# Side-chain swaps in a nanobody designed against rubrerythrin

Target, a rubrerythrin diiron-binding domain-containing protein from Eubacteriales: MDALNYLYLALEDKIANQSFYNHFSVRITNPVVREFFTRLRDEEMAHISALQKEIIAIEAKPFPVNIISPKFKV

Starting nanobody, numbered sequentially along the chain: DVQLVESGGGLVQPGGSLRLSCAASGRTLSSNTMGWFRQAPGKAREFVVAIKPRSGTDDAVSLEGRFTISRDNAKNTVYLQINSLRPEDTAVYYCASAPPGPPPFWGLELVYEYWGQGTLVTVSS

Co-folded model of the target and the binder:
């Protein structure tokens, strides 16, 4: 499995976590607990954004100079 | 909506085994986290075991190795096998359902949206 595939797996994980936190952030009535889930949701969104930026930057490079992909790790 | 019905509780001897069932109606729960909790007399309810579907296999976490959870999606039923029963296992056992989420939340009661009525397990000599 190449390095880019690991980034996509991490992205999928963060999207699933964000969805879970969002589910409770709109359903819980206790404002302290709701705010807790809202913060976790927003943190996951930041992780999603960072991973998307890295994936876009890797995919935009047209030649194989210091590619972190298939010859980097298993 | 969703109703969870536990069964299989009763009086058992120490060292014995018991299998509890949790049948769901109203909605298929094959993609949900299913958990077992218990509440002994005079004590707070505590997490026992949970099972969550994941790609290719279900993932499970238990309080102790004596507790085994399994799922039969065709019957919309979850089972709790309790082995080597001890008097301290005497409690009302509850089945519960939550949306799938990260492992640190599997023992957190507030994320479980549907609960059964409980089934009493009594372990006495």

All structures and outcomes here were computed, and none has been tested by experiment.

## 1. E113Y

E113Y was expected to weaken binding relative to the starting design, the first incumbent. In the binder's CDR3 loop, Glu113 had hydrogen-bonded to target His23 and packed against His23 and Phe24. The mutant could not be placed reliably on the target, suggesting that a bulky, neutral ring was a poor substitute for the flexible carboxylate.

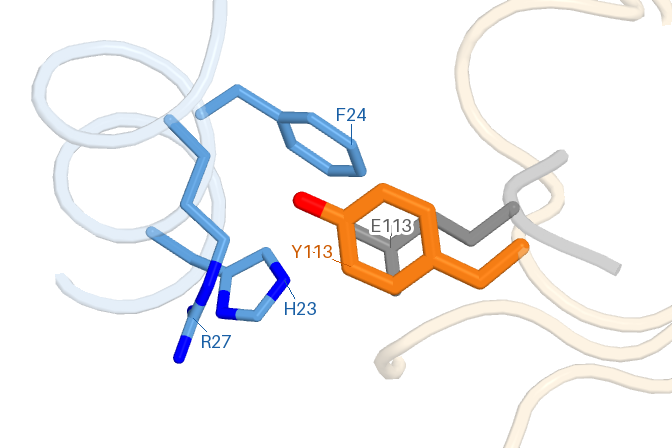
E113Y beside target His23, Phe24 and Arg27, with the old side chain gray, the new one orange and the target's residues blue. In every panel, a dashed line is a polar contact in that particular model; some don't hold up in repeat predictions, and the text doesn't count them.

## 2. L110F+V111P+E113Y

Carrying L110F+V111P+E113Y, the binder was severely impaired in predicted binding against the incumbent. In CDR3, Leu110 had rested on target Val33 and Phe37, and Val111 on Phe20 and Phe24. No dependable pose remained. The loss exceeded that from E113Y alone, but could not be divided between the added swaps.

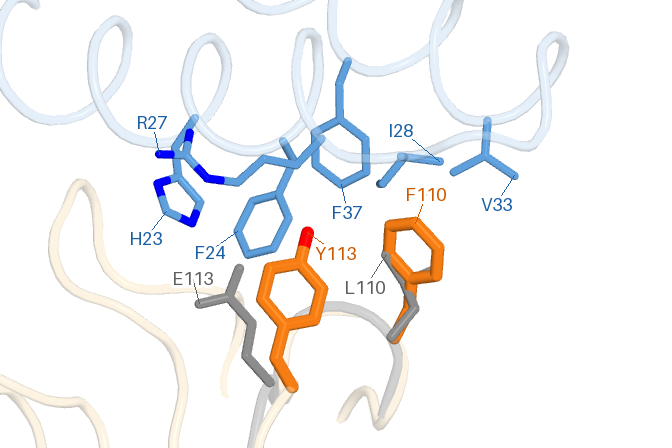
E113Y and L110F overlaid on the earlier pose, near target His23, Phe24, Val33 and Phe37.

## 3. P99L+G101F+P102Y

With P99L+G101F+P102Y, the binder was predicted to bind far less readily. Its CDR3 residue Pro99 had packed against target Phe20, His23 and Phe24, Gly101 had grazed Phe20, and Pro102 had lain on Phe20 and Tyr21. The mutant's placement was uncertain. Prolines restrict a backbone and glycine permits unusual turns, so the loop may have lost its shape.

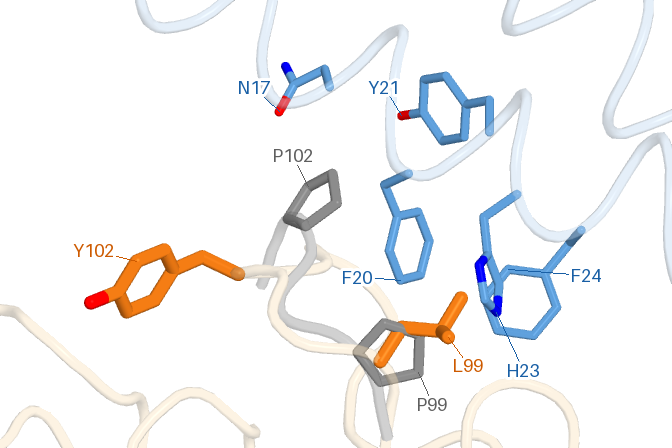
P102Y and P99L overlaid on the earlier pose, near target Phe20, Tyr21, His23 and Phe24.

## 4. G101E

G101E was expected to weaken binding greatly. Although Gly101 had only brushed target Phe20, this swap alone left no credible pose. Possible causes included the new charge, the added bulk and the loss of backbone freedom.

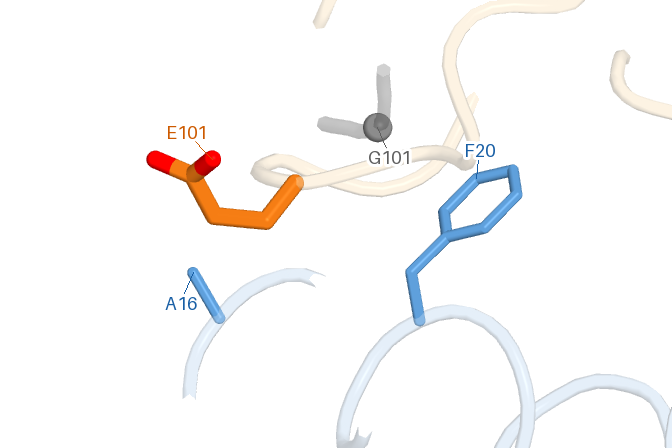
G101E overlaid on the earlier pose, near target Ala16 and Phe20.

## 5. P102L+F105L+L110M

Carrying P102L+F105L+L110M, the binder fell far below the incumbent in modelled binding. Its CDR3 residue Phe105 had packed against target Phe20, Tyr21 and Phe37, an aromatic patch partly shared with Pro102 and Leu110. All the replacements were hydrophobic, yet the mutant docked without confidence, implying that shape mattered as well as nonpolar character.

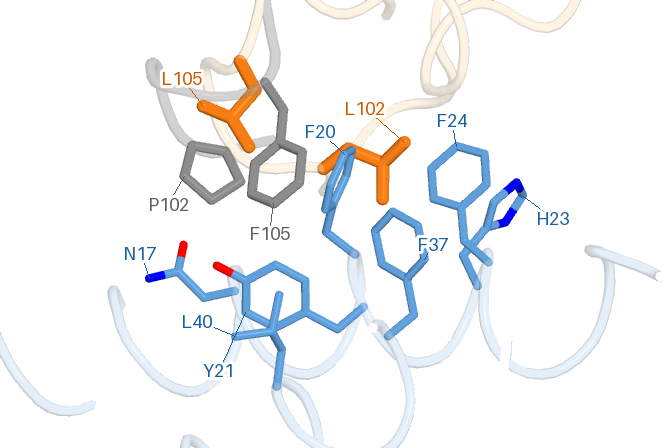
F105L and P102L overlaid on the earlier pose, near target Phe20, Tyr21 and Phe37.

## 6. G101W+P102I+F105W

With G101W+P102I+F105W, the binder was predicted to engage the target much less readily. The original residues had all touched target Phe20, and their larger successors had no well-defined position. Crowding was plausible, although the change at Gly101 might have sufficed.

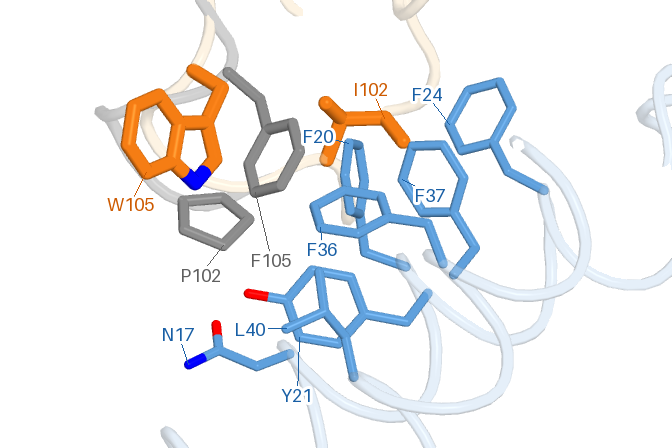
F105W and P102I overlaid on the earlier pose, near target Phe20, Tyr21 and Phe37.

## 7. F105I

F105I was expected to weaken binding sharply. Phe105 had met the rings of target Phe20, Tyr21 and Phe37, whereas the isoleucine mutant found no convincing pose. A shorter, branched side chain probably could not reproduce that ring-to-ring packing.

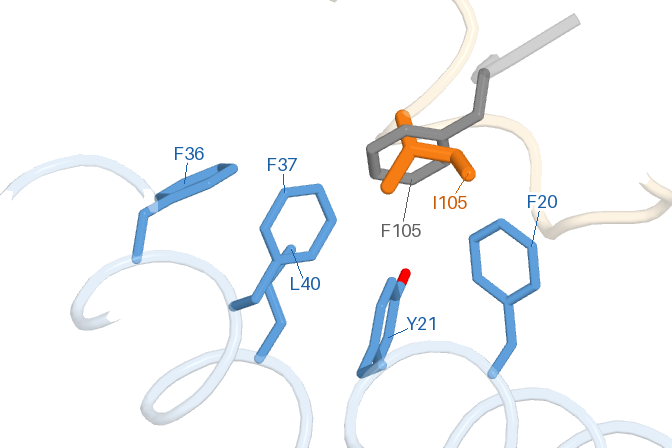
F105I near target Phe20, Tyr21 and Phe37.

## 8. P99Y+L110A+E113Y

Carrying P99Y+L110A+E113Y, the binder was heavily impaired in computed binding. The swaps put tyrosines at two positions facing target His23 and Phe24, and shortened the side chain that had reached Val33 and Phe37. The complex became uncertain, perhaps through crowding at one site and lost packing at the other.

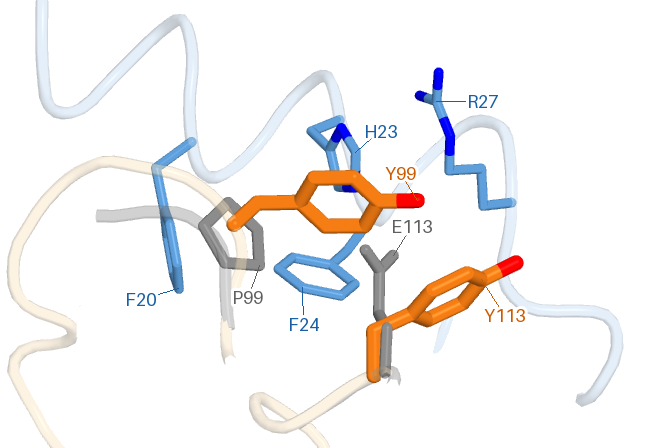
P99Y and E113Y overlaid on the earlier pose, near target Phe20, His23, Phe24 and Arg27.

## 9. T33I+T57I+P100Y

With T33I+T57I+P100Y, the binder was predicted to bind about as before, and the incumbent was retained. Positions 33 in CDR1 and 57 in CDR2 made no consistent target contact as either threonine or isoleucine. In CDR3, Tyr100 merely skimmed target Phe20, as Pro100 had. The added bulk apparently found little to grip.

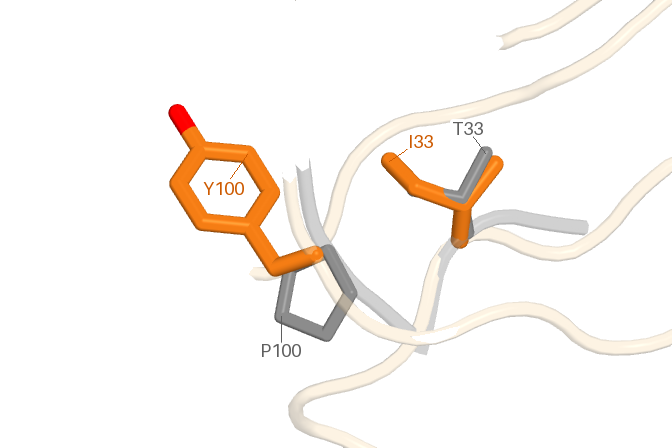
P100Y and T33I, with no target residue close enough to be drawn.

## 10. G101N

G101N was expected to weaken binding substantially. Glycine's glancing contact with target Phe20 gave way to an unresolved placement of the binder. Because asparagine is neutral, charge alone could not explain the position's sensitivity, leaving space or backbone geometry as likelier constraints.

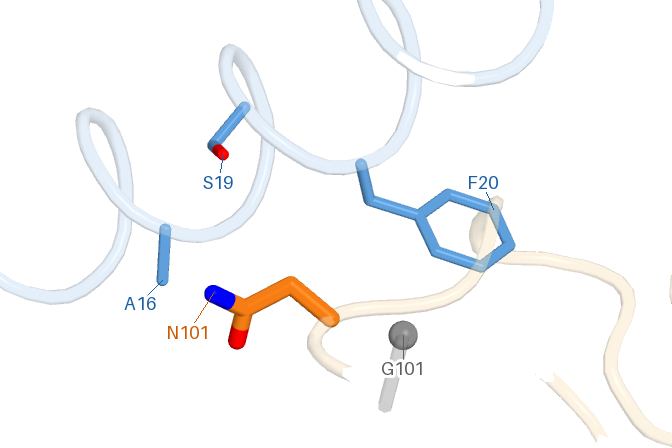
G101N overlaid on the earlier pose, near target Ala16, Ser19 and Phe20.

## 11. P102K

Carrying P102K, the binder was far poorer than the incumbent in predicted binding. Pro102 had sat against target Phe20 and Tyr21, and the mutant had no trustworthy pose. Proline's compact ring likely supplied both nonpolar packing and loop rigidity, which a long, charged lysine could not match.

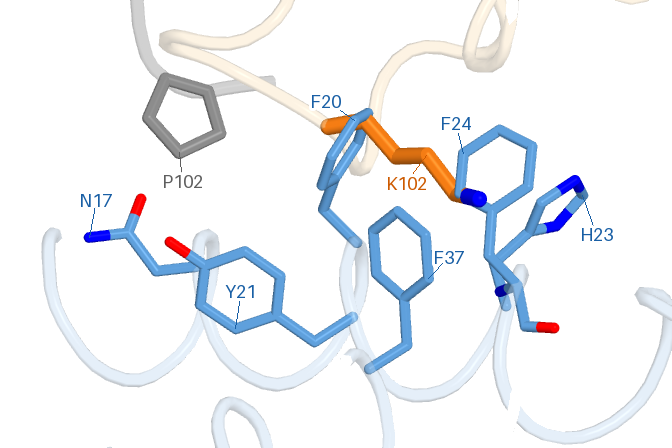
P102K overlaid on the earlier pose, near target Asn17, Phe20 and Tyr21.

## 12. P99E+F105L+E113I

With P99E+F105L+E113I, the binder was predicted to bind much less readily. The swaps added charge where Pro99 had packed on target Phe20, His23 and Phe24, removed the Phe105 ring, and took away the carboxylate bonded to His23. The pose became unreliable, and any of these changes could have contributed.

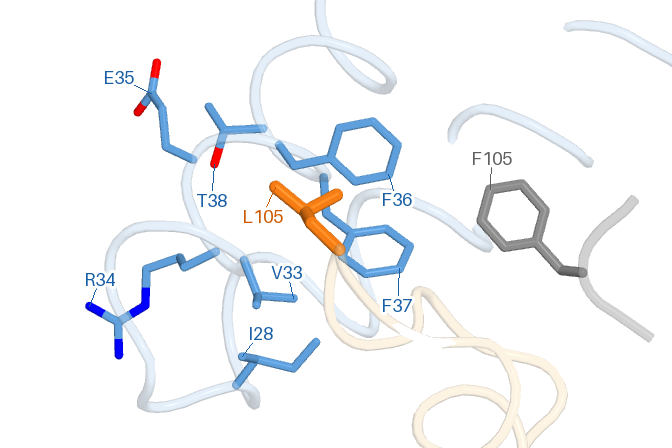
F105L overlaid on the earlier pose, near target Val33, Phe36 and Phe37.

## 13. G101P+F105Y+V111L

G101P+F105Y+V111L was expected to weaken binding severely. All three binder positions had touched target Phe20, but no firm arrangement emerged for the mutant. Tyrosine and leucine were conservative replacements whose effects could not be separated from that of putting rigid proline in place of Gly101.

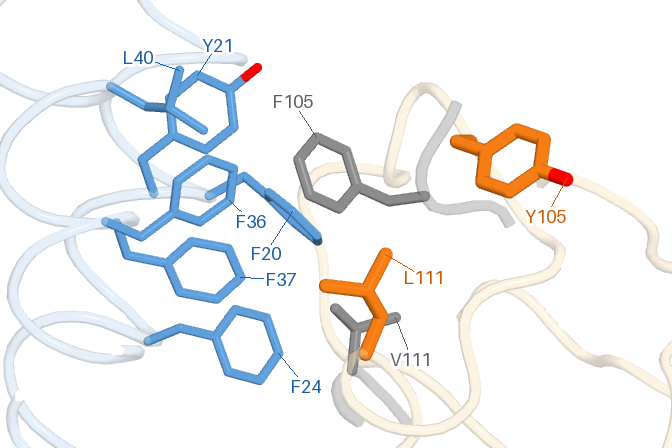
F105Y and V111L overlaid on the earlier pose, near target Phe20, Tyr21, Phe24 and Phe37.

## 14. G101I+P102G+V111T

Carrying G101I+P102G+V111T, the binder was greatly impaired in modelled binding. The swaps shifted the loop's glycine by one position, removed the proline lying on target Phe20 and Tyr21, and added a hydroxyl where Val111 had met Phe20 and Phe24. Docking was inconclusive, consistent with a disturbed loop or a poorer nonpolar fit.

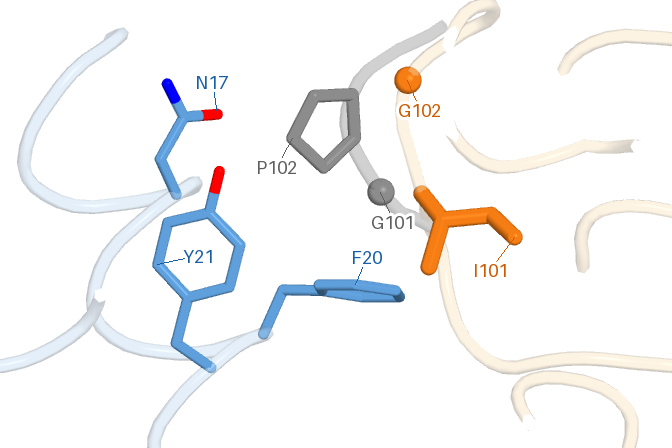
P102G and G101I overlaid on the earlier pose, near target Asn17, Phe20 and Tyr21.

## 15. P99I+P104E+L110F

With P99I+P104E+L110F, the binder was predicted to bind more readily, and this mutant became the incumbent. Ile99 kept proline's contacts with target Phe20, His23 and Phe24. Phe110 packed on Phe24 and Phe37, where leucine had met Val33 and Phe37, while CDR3 position 104 had no lasting contact before or after. Elsewhere, binder Lys52 in CDR2 gained a salt bridge to target Asp13, and Glu113 stopped packing on His23.

Another ring may have suited the aromatic patch, but no swap could be credited individually. L110F had also been in mutant 2, where its companions may have caused the loss.

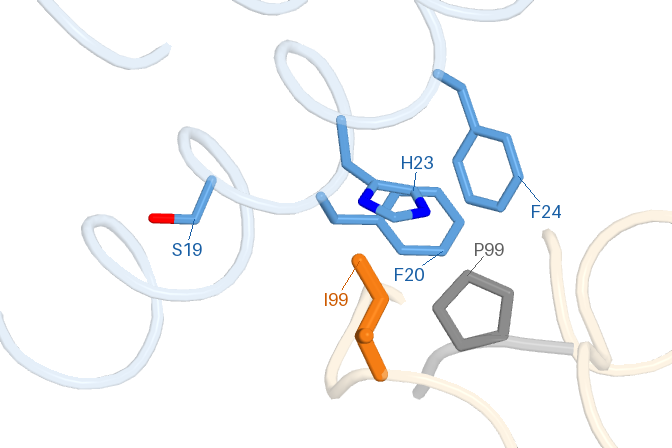
P99I beside target Ser19, Phe20, His23 and Phe24.

## 16. P100F

P100F was expected to weaken binding relative to the new incumbent and was not kept. Pro100 had lightly touched target Ala16 and Phe20. Phe100 packed on Ala16, but the salt bridge from binder Lys52 to target Asp13 disappeared, possibly because the binder shifted. Tyrosine had been tolerated here among other swaps in the starting design, so the cost of a ring seemed to depend on context.

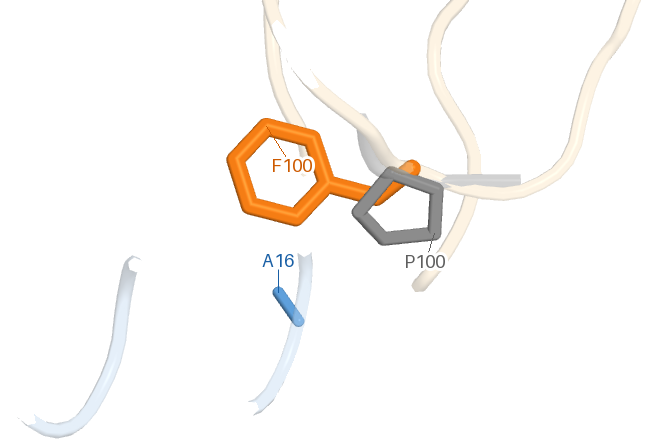
P100F beside target Ala16.

## 17. G101T

Carrying G101T, the binder fell far short of the incumbent in predicted binding. Gly101 had only grazed target Asn17 and Phe20, yet even a modest side chain left the pose in doubt. This again suggested a tight space or a turn requiring glycine.

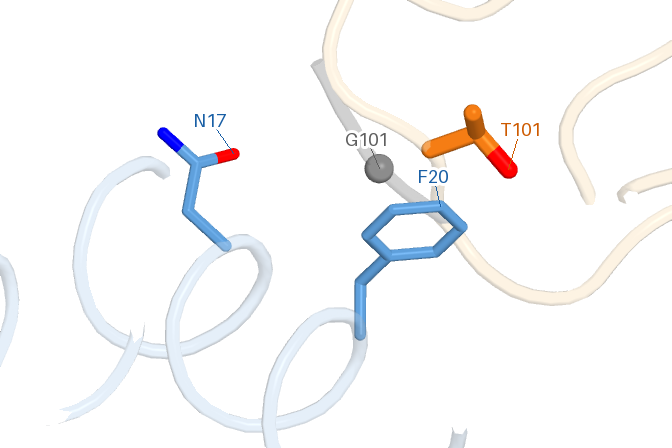
G101T near target Asn17 and Phe20.

## 18. K52Y

With K52Y, the binder was predicted to bind more readily, and the swap was kept. Tyr52 gave up lysine's salt bridge to target Asp13 and made no persistent target contact itself. Instead, binder Arg54 packed on Asp13 and hydrogen-bonded to Asn17, while Ser55 formed a backbone hydrogen bond with Asp13. The benefit was probably indirect, with CDR2 settling so that these neighbors reached the target.

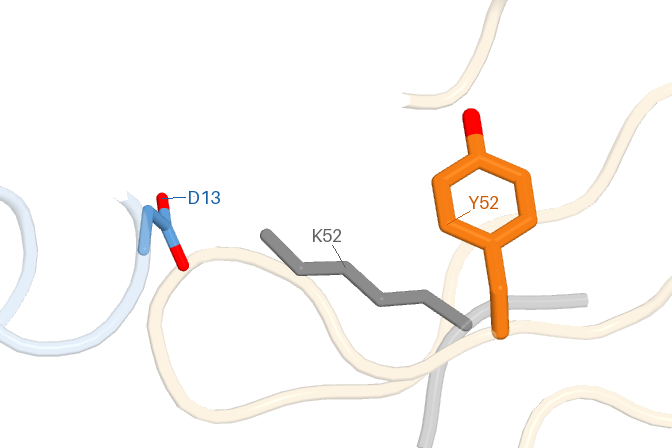
K52Y near target Asp13.

## The resulting design

The best design was mutant 18, carrying K52Y+P99I+P104E+L110F: DVQLVESGGGLVQPGGSLRLSCAASGRTLSSNTMGWFRQAPGKAREFVVAIYPRSGTDDAVSLEGRFTISRDNAKNTVYLQINSLRPEDTAVYYCASAIPGPPEFWGLEFVYEYWGQGTLVTVSS

Its predicted binding was far better than that of the starting design, although confidence in the modelled interface was only moderate.

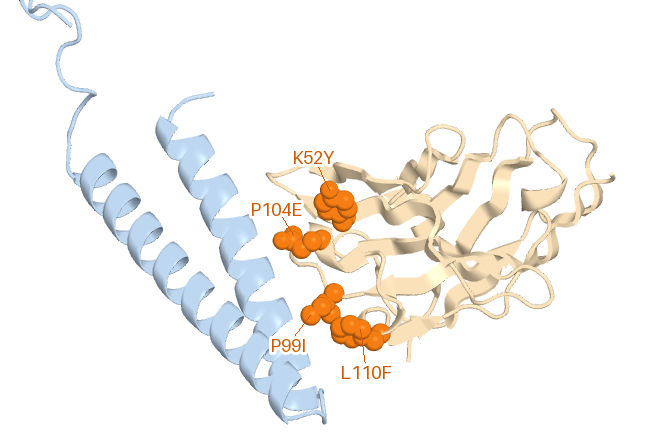
The whole final complex, with the target pale blue, the binder pale orange and the side chains that differ from the start as orange spheres.

## What the predictions favor

The predictions favored nonpolar CDR3 side chains fitted to the target's helical aromatic patch of Phe20, Tyr21, Phe24 and Phe37. Single swaps supported a compact proline at binder position 102, an aromatic ring at 105 and glycine at 101, despite its minimal contact. Ile99, Trp106, Phe110 and Val111 completed the packing, though none was tested alone.

Around that patch, the models favored complementary polar groups. Binder Glu113 hydrogen-bonded to target His23 and formed a salt bridge with Arg27. Binder Arg54 paired with Asp13 and hydrogen-bonded to Asn17, and Ser55 also bonded to Asp13. Tyrosine was preferred to lysine at 52, even at the cost of a direct salt bridge.

The predictions argued against any side chain tried at 101, lysine at 102, isoleucine at 105, tyrosine at 113 and, in the later design, phenylalanine at 100. Extra hydrophobic bulk at 33 and 57, away from the target, brought no evident gain.